Scientist: Which surface of the target, a restriction endonuclease from Halorubrum, does this minibinder cover?

Colleague: A largely hydrophobic patch of helices, bordered by strands and loops. Every structure and every judgment of binding here is computed, not measured.

Scientist: Here is the target: MSDIRYCYFPRTHAPPDFVDEIVAGFRANEDAISTAEGDNGLKSDDVLDVVRDDLEAIGFEIEEGKANDEKIFRPVLFGENGEADLQYEVDGYHESKRYGLEVEASRAVLGNALYRDIVQAAVMVQVDTLVLVVPNVYRYNSGGRTTESRAYEKSSDVIDTVYASGRIELPFETLLIGY

And the starting binder, our first working design: HMSKEEREYRSEVGMRLLEFLYERLRKIKGKDEEEYRELYGIVKMLFDFIKKINPELAGKSNEELFRKLEEELAKQ

Here is the predicted structure of the unmutated complex.
Amino acid sequence: MSDIRYCYFPRTHAPPDFVDEIVAGFRANEDAISTAEGDNGLKSDDVLDVVRDDLEAIGFEIEEGKANDEKIFRPVLFGENGEADLQYEVDGYHESKRYGLEVEASRAVLGNALYRDIVQAAVMVQVDTLVLVVPNVYRYNSGGRTTESRAYEKSSDVIDTVYASGRIELPFETLLIGY
Amino acid sequence: HMSKEEREYRSEVGMRLLEFLYERLRKIKGKDEEEYRELYGIVKMLFDFIKKINPELAGKSNEELFRKLEEELAKQ
Repeated sequence: MSDIRYCYFPRTHAPPDFVDEIVAGFRANEDAISTAEGDNGLKSDDVLDVVRDDLEAIGFEIEEGKANDEKIFRPVLFGENGEADLQYEVDGYHESKRYGLEVEASRAVLGNALYRDIVQAAVMVQVDTLVLVVPNVYRYNSGGRTTESRAYEKSSDVIDTVYASGRIELPFETLLIGY
Repeated sequence: HMSKEEREYRSEVGMRLLEFLYERLRKIKGKDEEEYRELYGIVKMLFDFIKKINPELAGKSNEELFRKLEEELAKQ
């Protein structure tokens, strides 16, 4: 059984077939990224680097580095002369399917990174599906003790709460992947 | 470019997200200052977006919009 888990939102919708290809890309790299048994010392960039080739093979453009010309920016609003007025950075993007990709390796346990990703996806008109990638278990030291957070379950609860609220009709669906 | 219908839809979604996030912001105030600061930045980002696409709100300060949000939440 794979350590790589996923859930698709809203829960009333079946995952599209493309979700299987994305998940397969992560599962092909399970030994390198899984948080089930070991130290979660990989940063978001490390996870992204590990899965890069498999995701690019299915059409994702993936952030290459930290320099501006290596980042992926997606426009939110345009100003004068066709110039972007507001844009956000994403870890990856699939242009033809309109999938945004965000890998959250550390602060996912607190929930704040997911709120930012949700807000960004809601304002970017070019995103129909948001792929959120979080550790299954996040381990950290707090007060001299090693603490474990069930980051995938916490993330799932946050996303489920947003979709189930009844007051919010998000313009995108969400794929949550736990590694 | 965003159509009138799309702007109205995104503004409505934005306002509902704002209400949701603002309630969470209130619950964590005084409990975790780092989490509060991070979430406040997200709320501000959403306000800035809504102000850019909603002409009725374009000239209002963040303070006015927070006050208006409090009034709407008090009705619920």

Binder Glu38 hydrogen-bonds to target Asn112, and binder Phe49 rests against target Val76 and Val123. Are glutamate 38 to arginine and phenylalanine 49 to tyrosine together a help, a hindrance, or neither?

Colleague: A predicted hindrance. The variant has no reliable pose, so its contacts can't be read. The reversed charge or the added hydroxyl could be responsible.

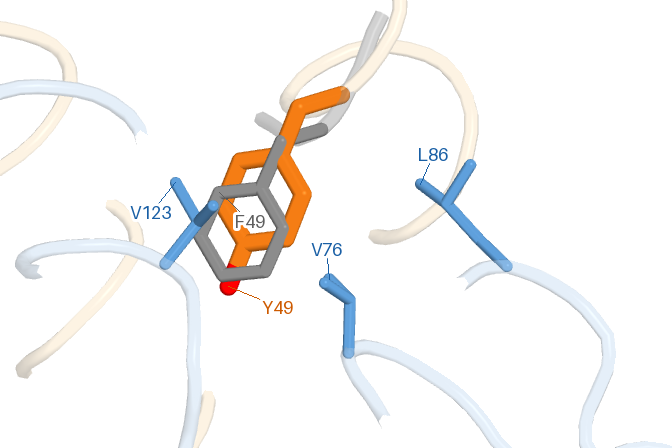
Phenylalanine 49 to tyrosine near target Val76, Leu86 and Val123, with the old side chain gray, the new one orange and target residues blue. These views use one predicted model apiece and draw its polar contacts as dashes; the text goes by what most predictions agree on, which may be fewer bonds.

Scientist: Glu33, in the binder's second helix, has no steady target contact. Does glutamate 33 to glutamine gain or lose affinity?

Colleague: Neither; predicted affinity is about the same. Glutamine also stays off the target, and although binder Arg24 and Glu35 gain hydrogen bonds to target Asn112, the mutation isn't kept.

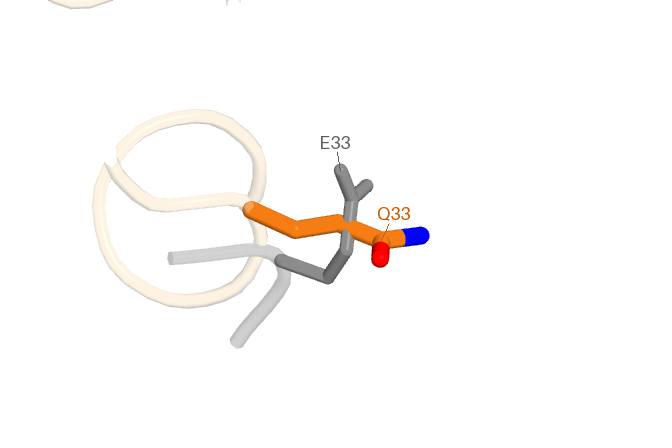
Glutamate 33 to glutamine, with no target residue close enough to draw.

Scientist: Verdict on leucine 73 to glycine, in the binder's third helix and without lasting target contact?

Colleague: Predicted to be neutral. Glycine makes no contact either. Binder Arg24 loses its hydrogen bond to target Tyr115, apparently at little cost. The starting design stays.

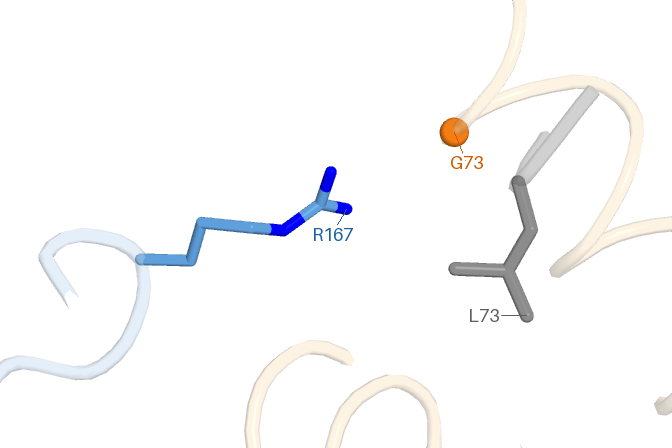
Leucine 73 to glycine near target Arg167, with the old binder laid onto the new pose.

Scientist: Ile42, in the binder's second helix, nestles among target Asn112, Tyr115, Arg116 and Val119. How would you classify isoleucine 42 to arginine?

Colleague: Strongly detrimental in the prediction, with no trustworthy pose. A long, charged side chain probably fits poorly into this mostly nonpolar site.

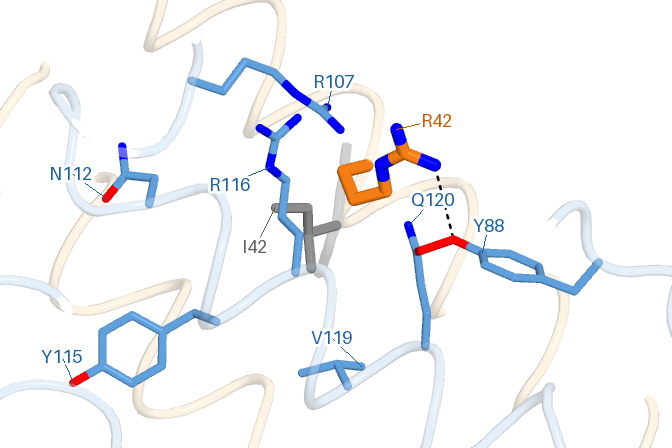
Isoleucine 42 to arginine, with target residues including Asn112, Tyr115, Arg116 and Val119.

Scientist: Do isoleucine 50 to valine, in the second helix, and serine 61 to threonine, in a loop, help or hinder? Neither binder residue steadily touches the target.

Colleague: They are predicted to help, and this becomes the working design. Both positions stay off the target, and binder Glu38 stops leaning on target Asn112. The contacts don't explain the gain, and neither mutation can be credited alone.

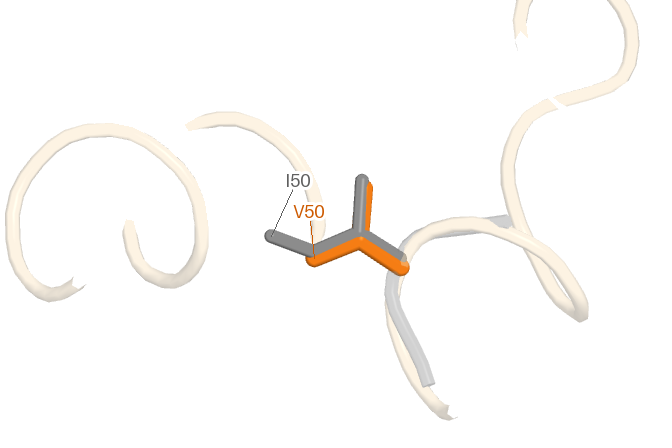
Isoleucine 50 to valine, with no target residue within drawing range.

Scientist: Binder Leu18, in the first helix, also lacks a steady contact. Is affinity gained or lost with leucine 18 to glycine?

Colleague: Predicted affinity rises, so this is carried forward too. Glycine doesn't reach the target, but binder Phe49 now meets target Leu86. Removing bulk may let the helices settle differently, though glycine usually destabilizes a helix.

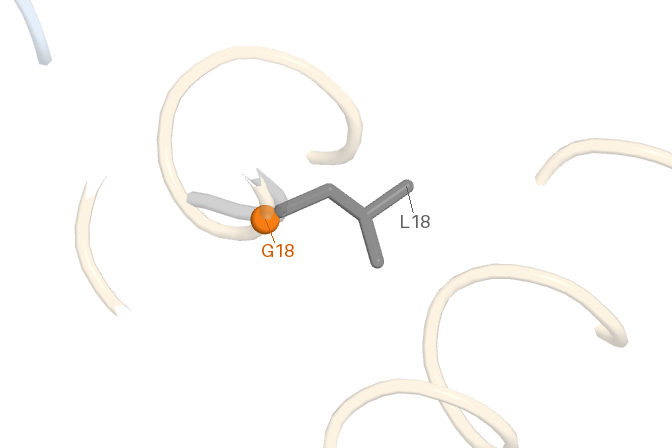
Leucine 18 to glycine, with no target residue near enough to show.

Scientist: Binder Ile42 now lies against target Tyr115, Arg116 and Val119. Your verdict on isoleucine 42 to glutamate?

Colleague: Severely detrimental, as modelled. Glutamate keeps only Arg116, and binder Met45 loses target Val119 and Gln120. With both charges faring badly, this position appears to need a hydrophobic side chain, even beside an arginine.

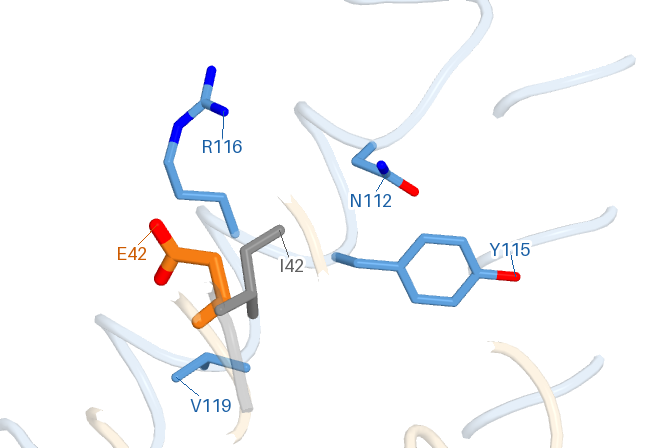
Isoleucine 42 to glutamate beside target Asn112, Tyr115, Arg116 and Val119.

Scientist: In the binder's first helix, Tyr9 hydrogen-bonds to the target backbone at Glu169, and Arg10 at Ala122 and Met124. Both touch target Pro171. Are tyrosine 9 to phenylalanine and arginine 10 to isoleucine enhancing, neutral or detrimental?

Colleague: Very detrimental to predicted binding. Phenylalanine only grazes Glu169 and Pro171, while isoleucine retains contact with target Val125 and Pro171. Neither side chain can donate a hydrogen bond, which likely matters, though their effects can't be separated.

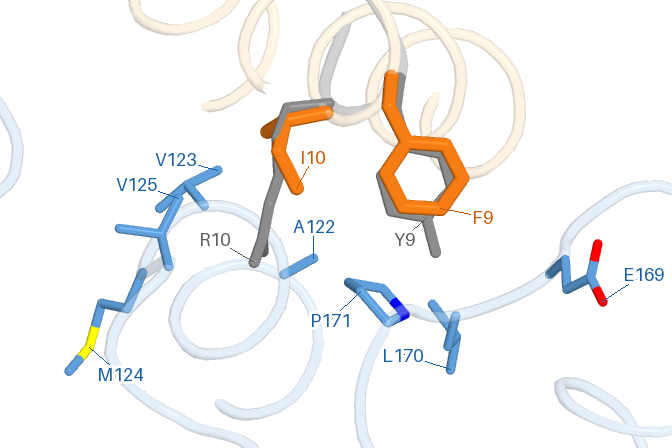
Tyrosine 9 to phenylalanine and arginine 10 to isoleucine, near target Ala122, Met124, Val125, Glu169 and Pro171.

Scientist: Binder Arg24, in the first helix, lies against target Tyr115; Leu65, in the third, has no steady contact. Would arginine 24 to glutamate with leucine 65 to isoleucine help or hinder?

Colleague: The prediction says hinder. Glutamate scarcely reaches Tyr115, and Ile65 stays off the target. A long cation may suit the aromatic ring better, but the second mutation could contribute.

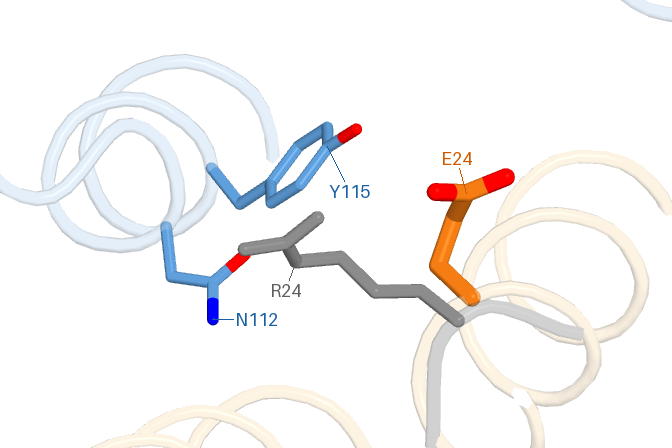
Arginine 24 to glutamate near target Asn112 and Tyr115.

Scientist: Binder Arg16 touches target Ile168 and Arg167, despite the latter's like charge, and binder Phe49 touches target Leu86 and Val123. What happens to affinity with arginine 16 to methionine and phenylalanine 49 to serine?

Colleague: It is expected to fall. Methionine only brushes its neighbors, serine keeps just Val123, and binder Lys52 loses its salt bridge to target Asp85. Lost packing may outweigh any relief from charge repulsion.

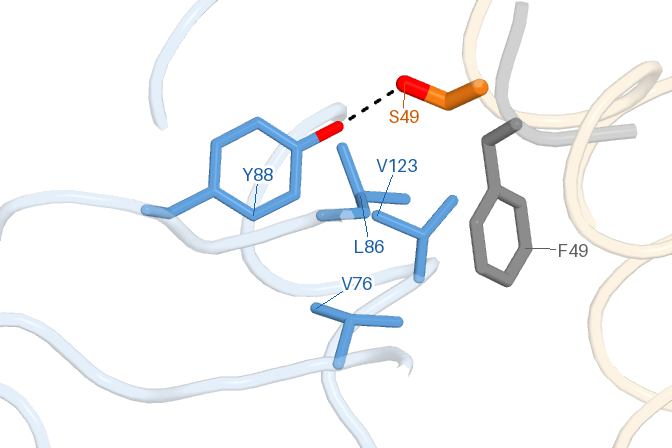
Phenylalanine 49 to serine, with target Val76, Leu86, Tyr88 and Val123.

Scientist: Verdict on arginine 24 to isoleucine alone, at the contact with target Tyr115?

Colleague: Highly detrimental, by prediction. Isoleucine still touches Tyr115, while binder Phe49 loses target Leu86. Contact alone seems insufficient; arginine's reach or positive charge probably counts.

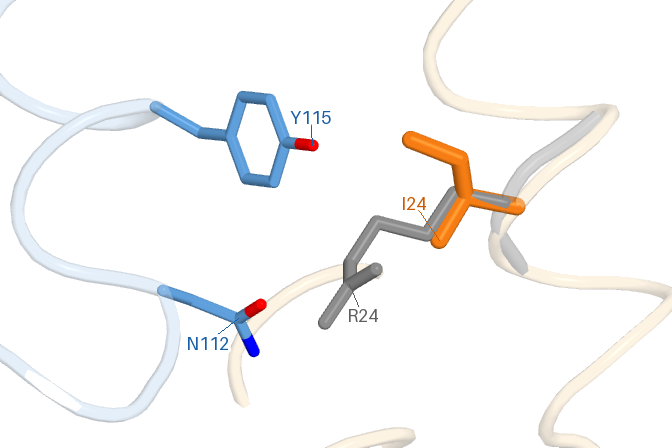
Arginine 24 to isoleucine beside target Asn112 and Tyr115.

Scientist: How do you classify arginine 24 to glutamate with isoleucine 42 to valine? Both original residues touch target Tyr115, and Ile42 also meets Arg116 and Val119.

Colleague: Detrimental in the model. Valine preserves those contacts, whereas glutamate hardly meets Tyr115. That casts suspicion on position 24 without proving valine harmless.

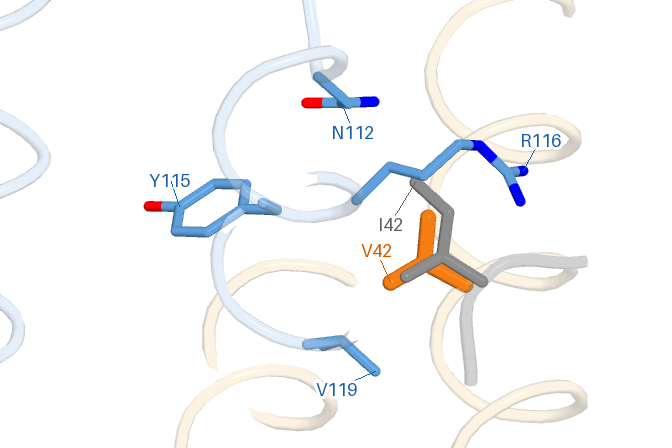
Isoleucine 42 to valine among target Asn112, Tyr115, Arg116 and Val119.

Scientist: Consider valine 43 to isoleucine and asparagine 62 to aspartate, in the binder's second and third helices, neither with a steady target contact. Help, hindrance, or neither?

Colleague: A predicted help, giving a new working design. Neither replacement engages the target, but binder Arg10 gains a hydrogen bond to the backbone of target Val125. The pair may act indirectly, by adjusting the binder's fold.

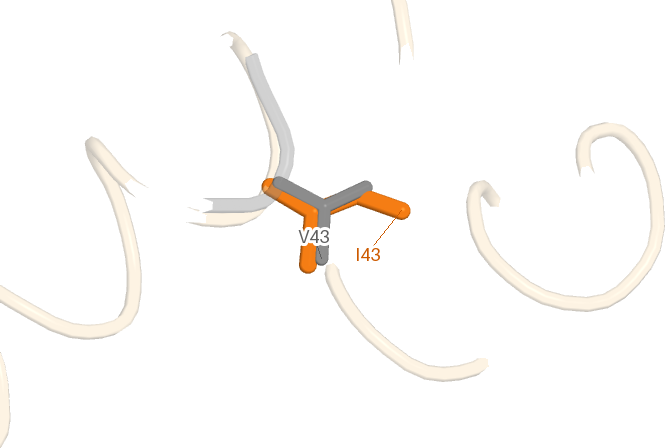
Valine 43 to isoleucine, with no target residue close enough to appear.

Scientist: Glu19, in the binder's first helix, forms a salt bridge with target Arg167. Does glutamate 19 to methionine gain or lose affinity?

Colleague: It loses predicted affinity. Methionine holds no steady contact, and binder Arg16 slips off target Arg167 and Ile168. The negative charge plausibly helps those two arginines sit together.

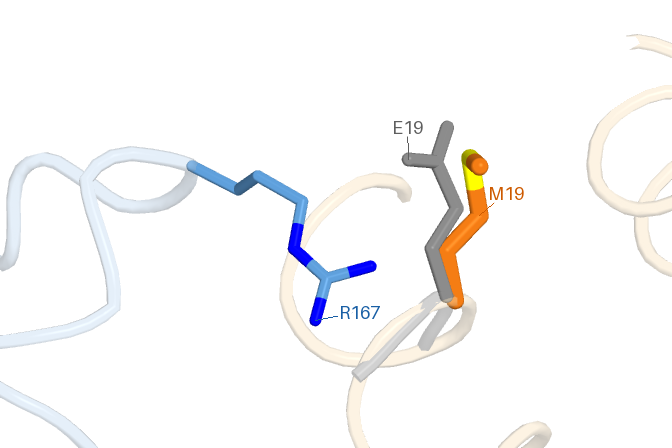
Glutamate 19 to methionine near target Arg167.

Scientist: Binder Phe49 now touches target Val123 and Val125, and binder Arg24 still meets target Tyr115. Verdict on arginine 24 to glutamate with phenylalanine 49 to histidine?

Colleague: Predicted to be detrimental. Glutamate again largely misses Tyr115, and histidine keeps only Val123. A more polar ring may suit the valines less well, but position 49 never changes alone in these variants.

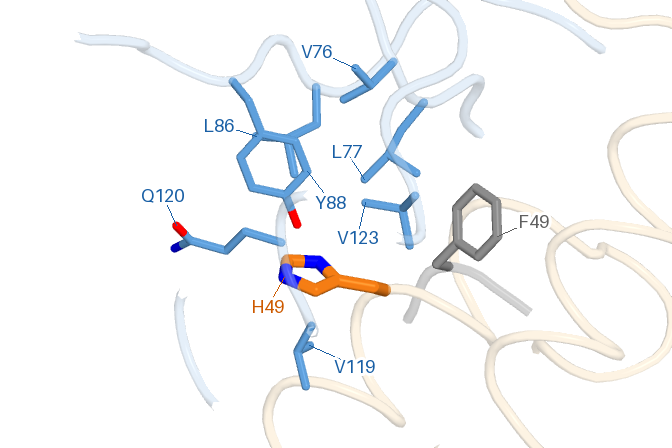
Phenylalanine 49 to histidine, with target residues including Val76, Leu86, Tyr88 and Val123.

Scientist: Binder Val13 sits against target Pro171, and binder Ile53 against target Leu77. How would you class valine 13 to proline with isoleucine 53 to methionine?

Colleague: Sharply detrimental, as computed. Methionine keeps Leu77, but proline loses Pro171 and just skims target Glu169. Binder Tyr9 and Arg10 lose their hydrogen bonds to the target backbone. Proline probably distorts the first helix, though methionine may share the blame.

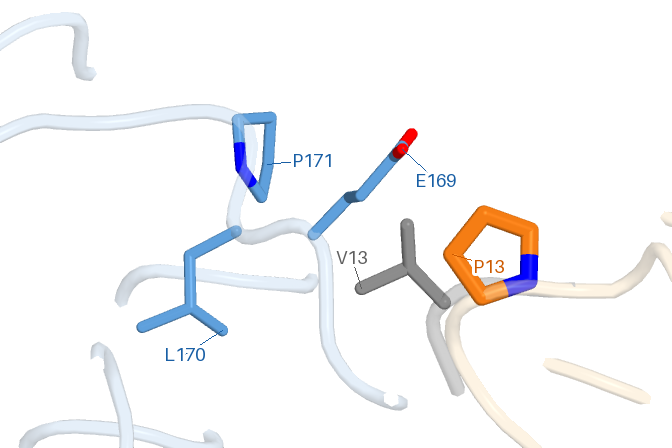
Valine 13 to proline beside target Glu169, Leu170 and Pro171.

Scientist: Which design is best overall?

Colleague: The one combining leucine 18 to glycine, valine 43 to isoleucine, isoleucine 50 to valine, serine 61 to threonine and asparagine 62 to aspartate: HMSKEEREYRSEVGMRLGEFLYERLRKIKGKDEEEYRELYGIIKMLFDFVKKINPELAGKTDEELFRKLEEELAKQ

Its modelled interface is confident, and it is predicted to bind far better than the start, although none of those positions steadily touches the target.

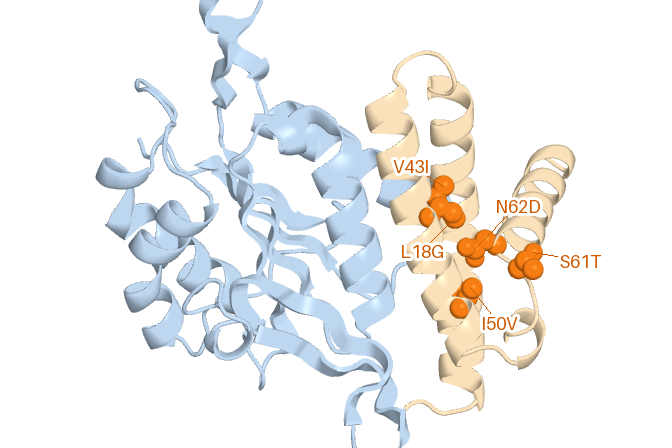
The final complex, target pale blue and binder pale orange, with side chains that differ from the start as orange spheres.

Scientist: So what does this target want from a binder?

Colleague: The predictions favor a hydrophobic center: binder Ile42, Met45 and Leu46 around target Val119, Leu17 and Phe20 against target Ile168, and probably phenylalanine at 49 beside target Val123. Around it, they favor hydrogen-bond donors at binder positions 9 and 10 for the target backbone, arginine at 24 against target Tyr115, and glutamate at 19 for target Arg167. Binder Lys52 also pairs with target Asp85. They disfavor charge at 42, replacing Arg24 with glutamate or isoleucine, and probably proline in the first helix. The predicted gains come from keeping these interface residues and adjusting the binder around them.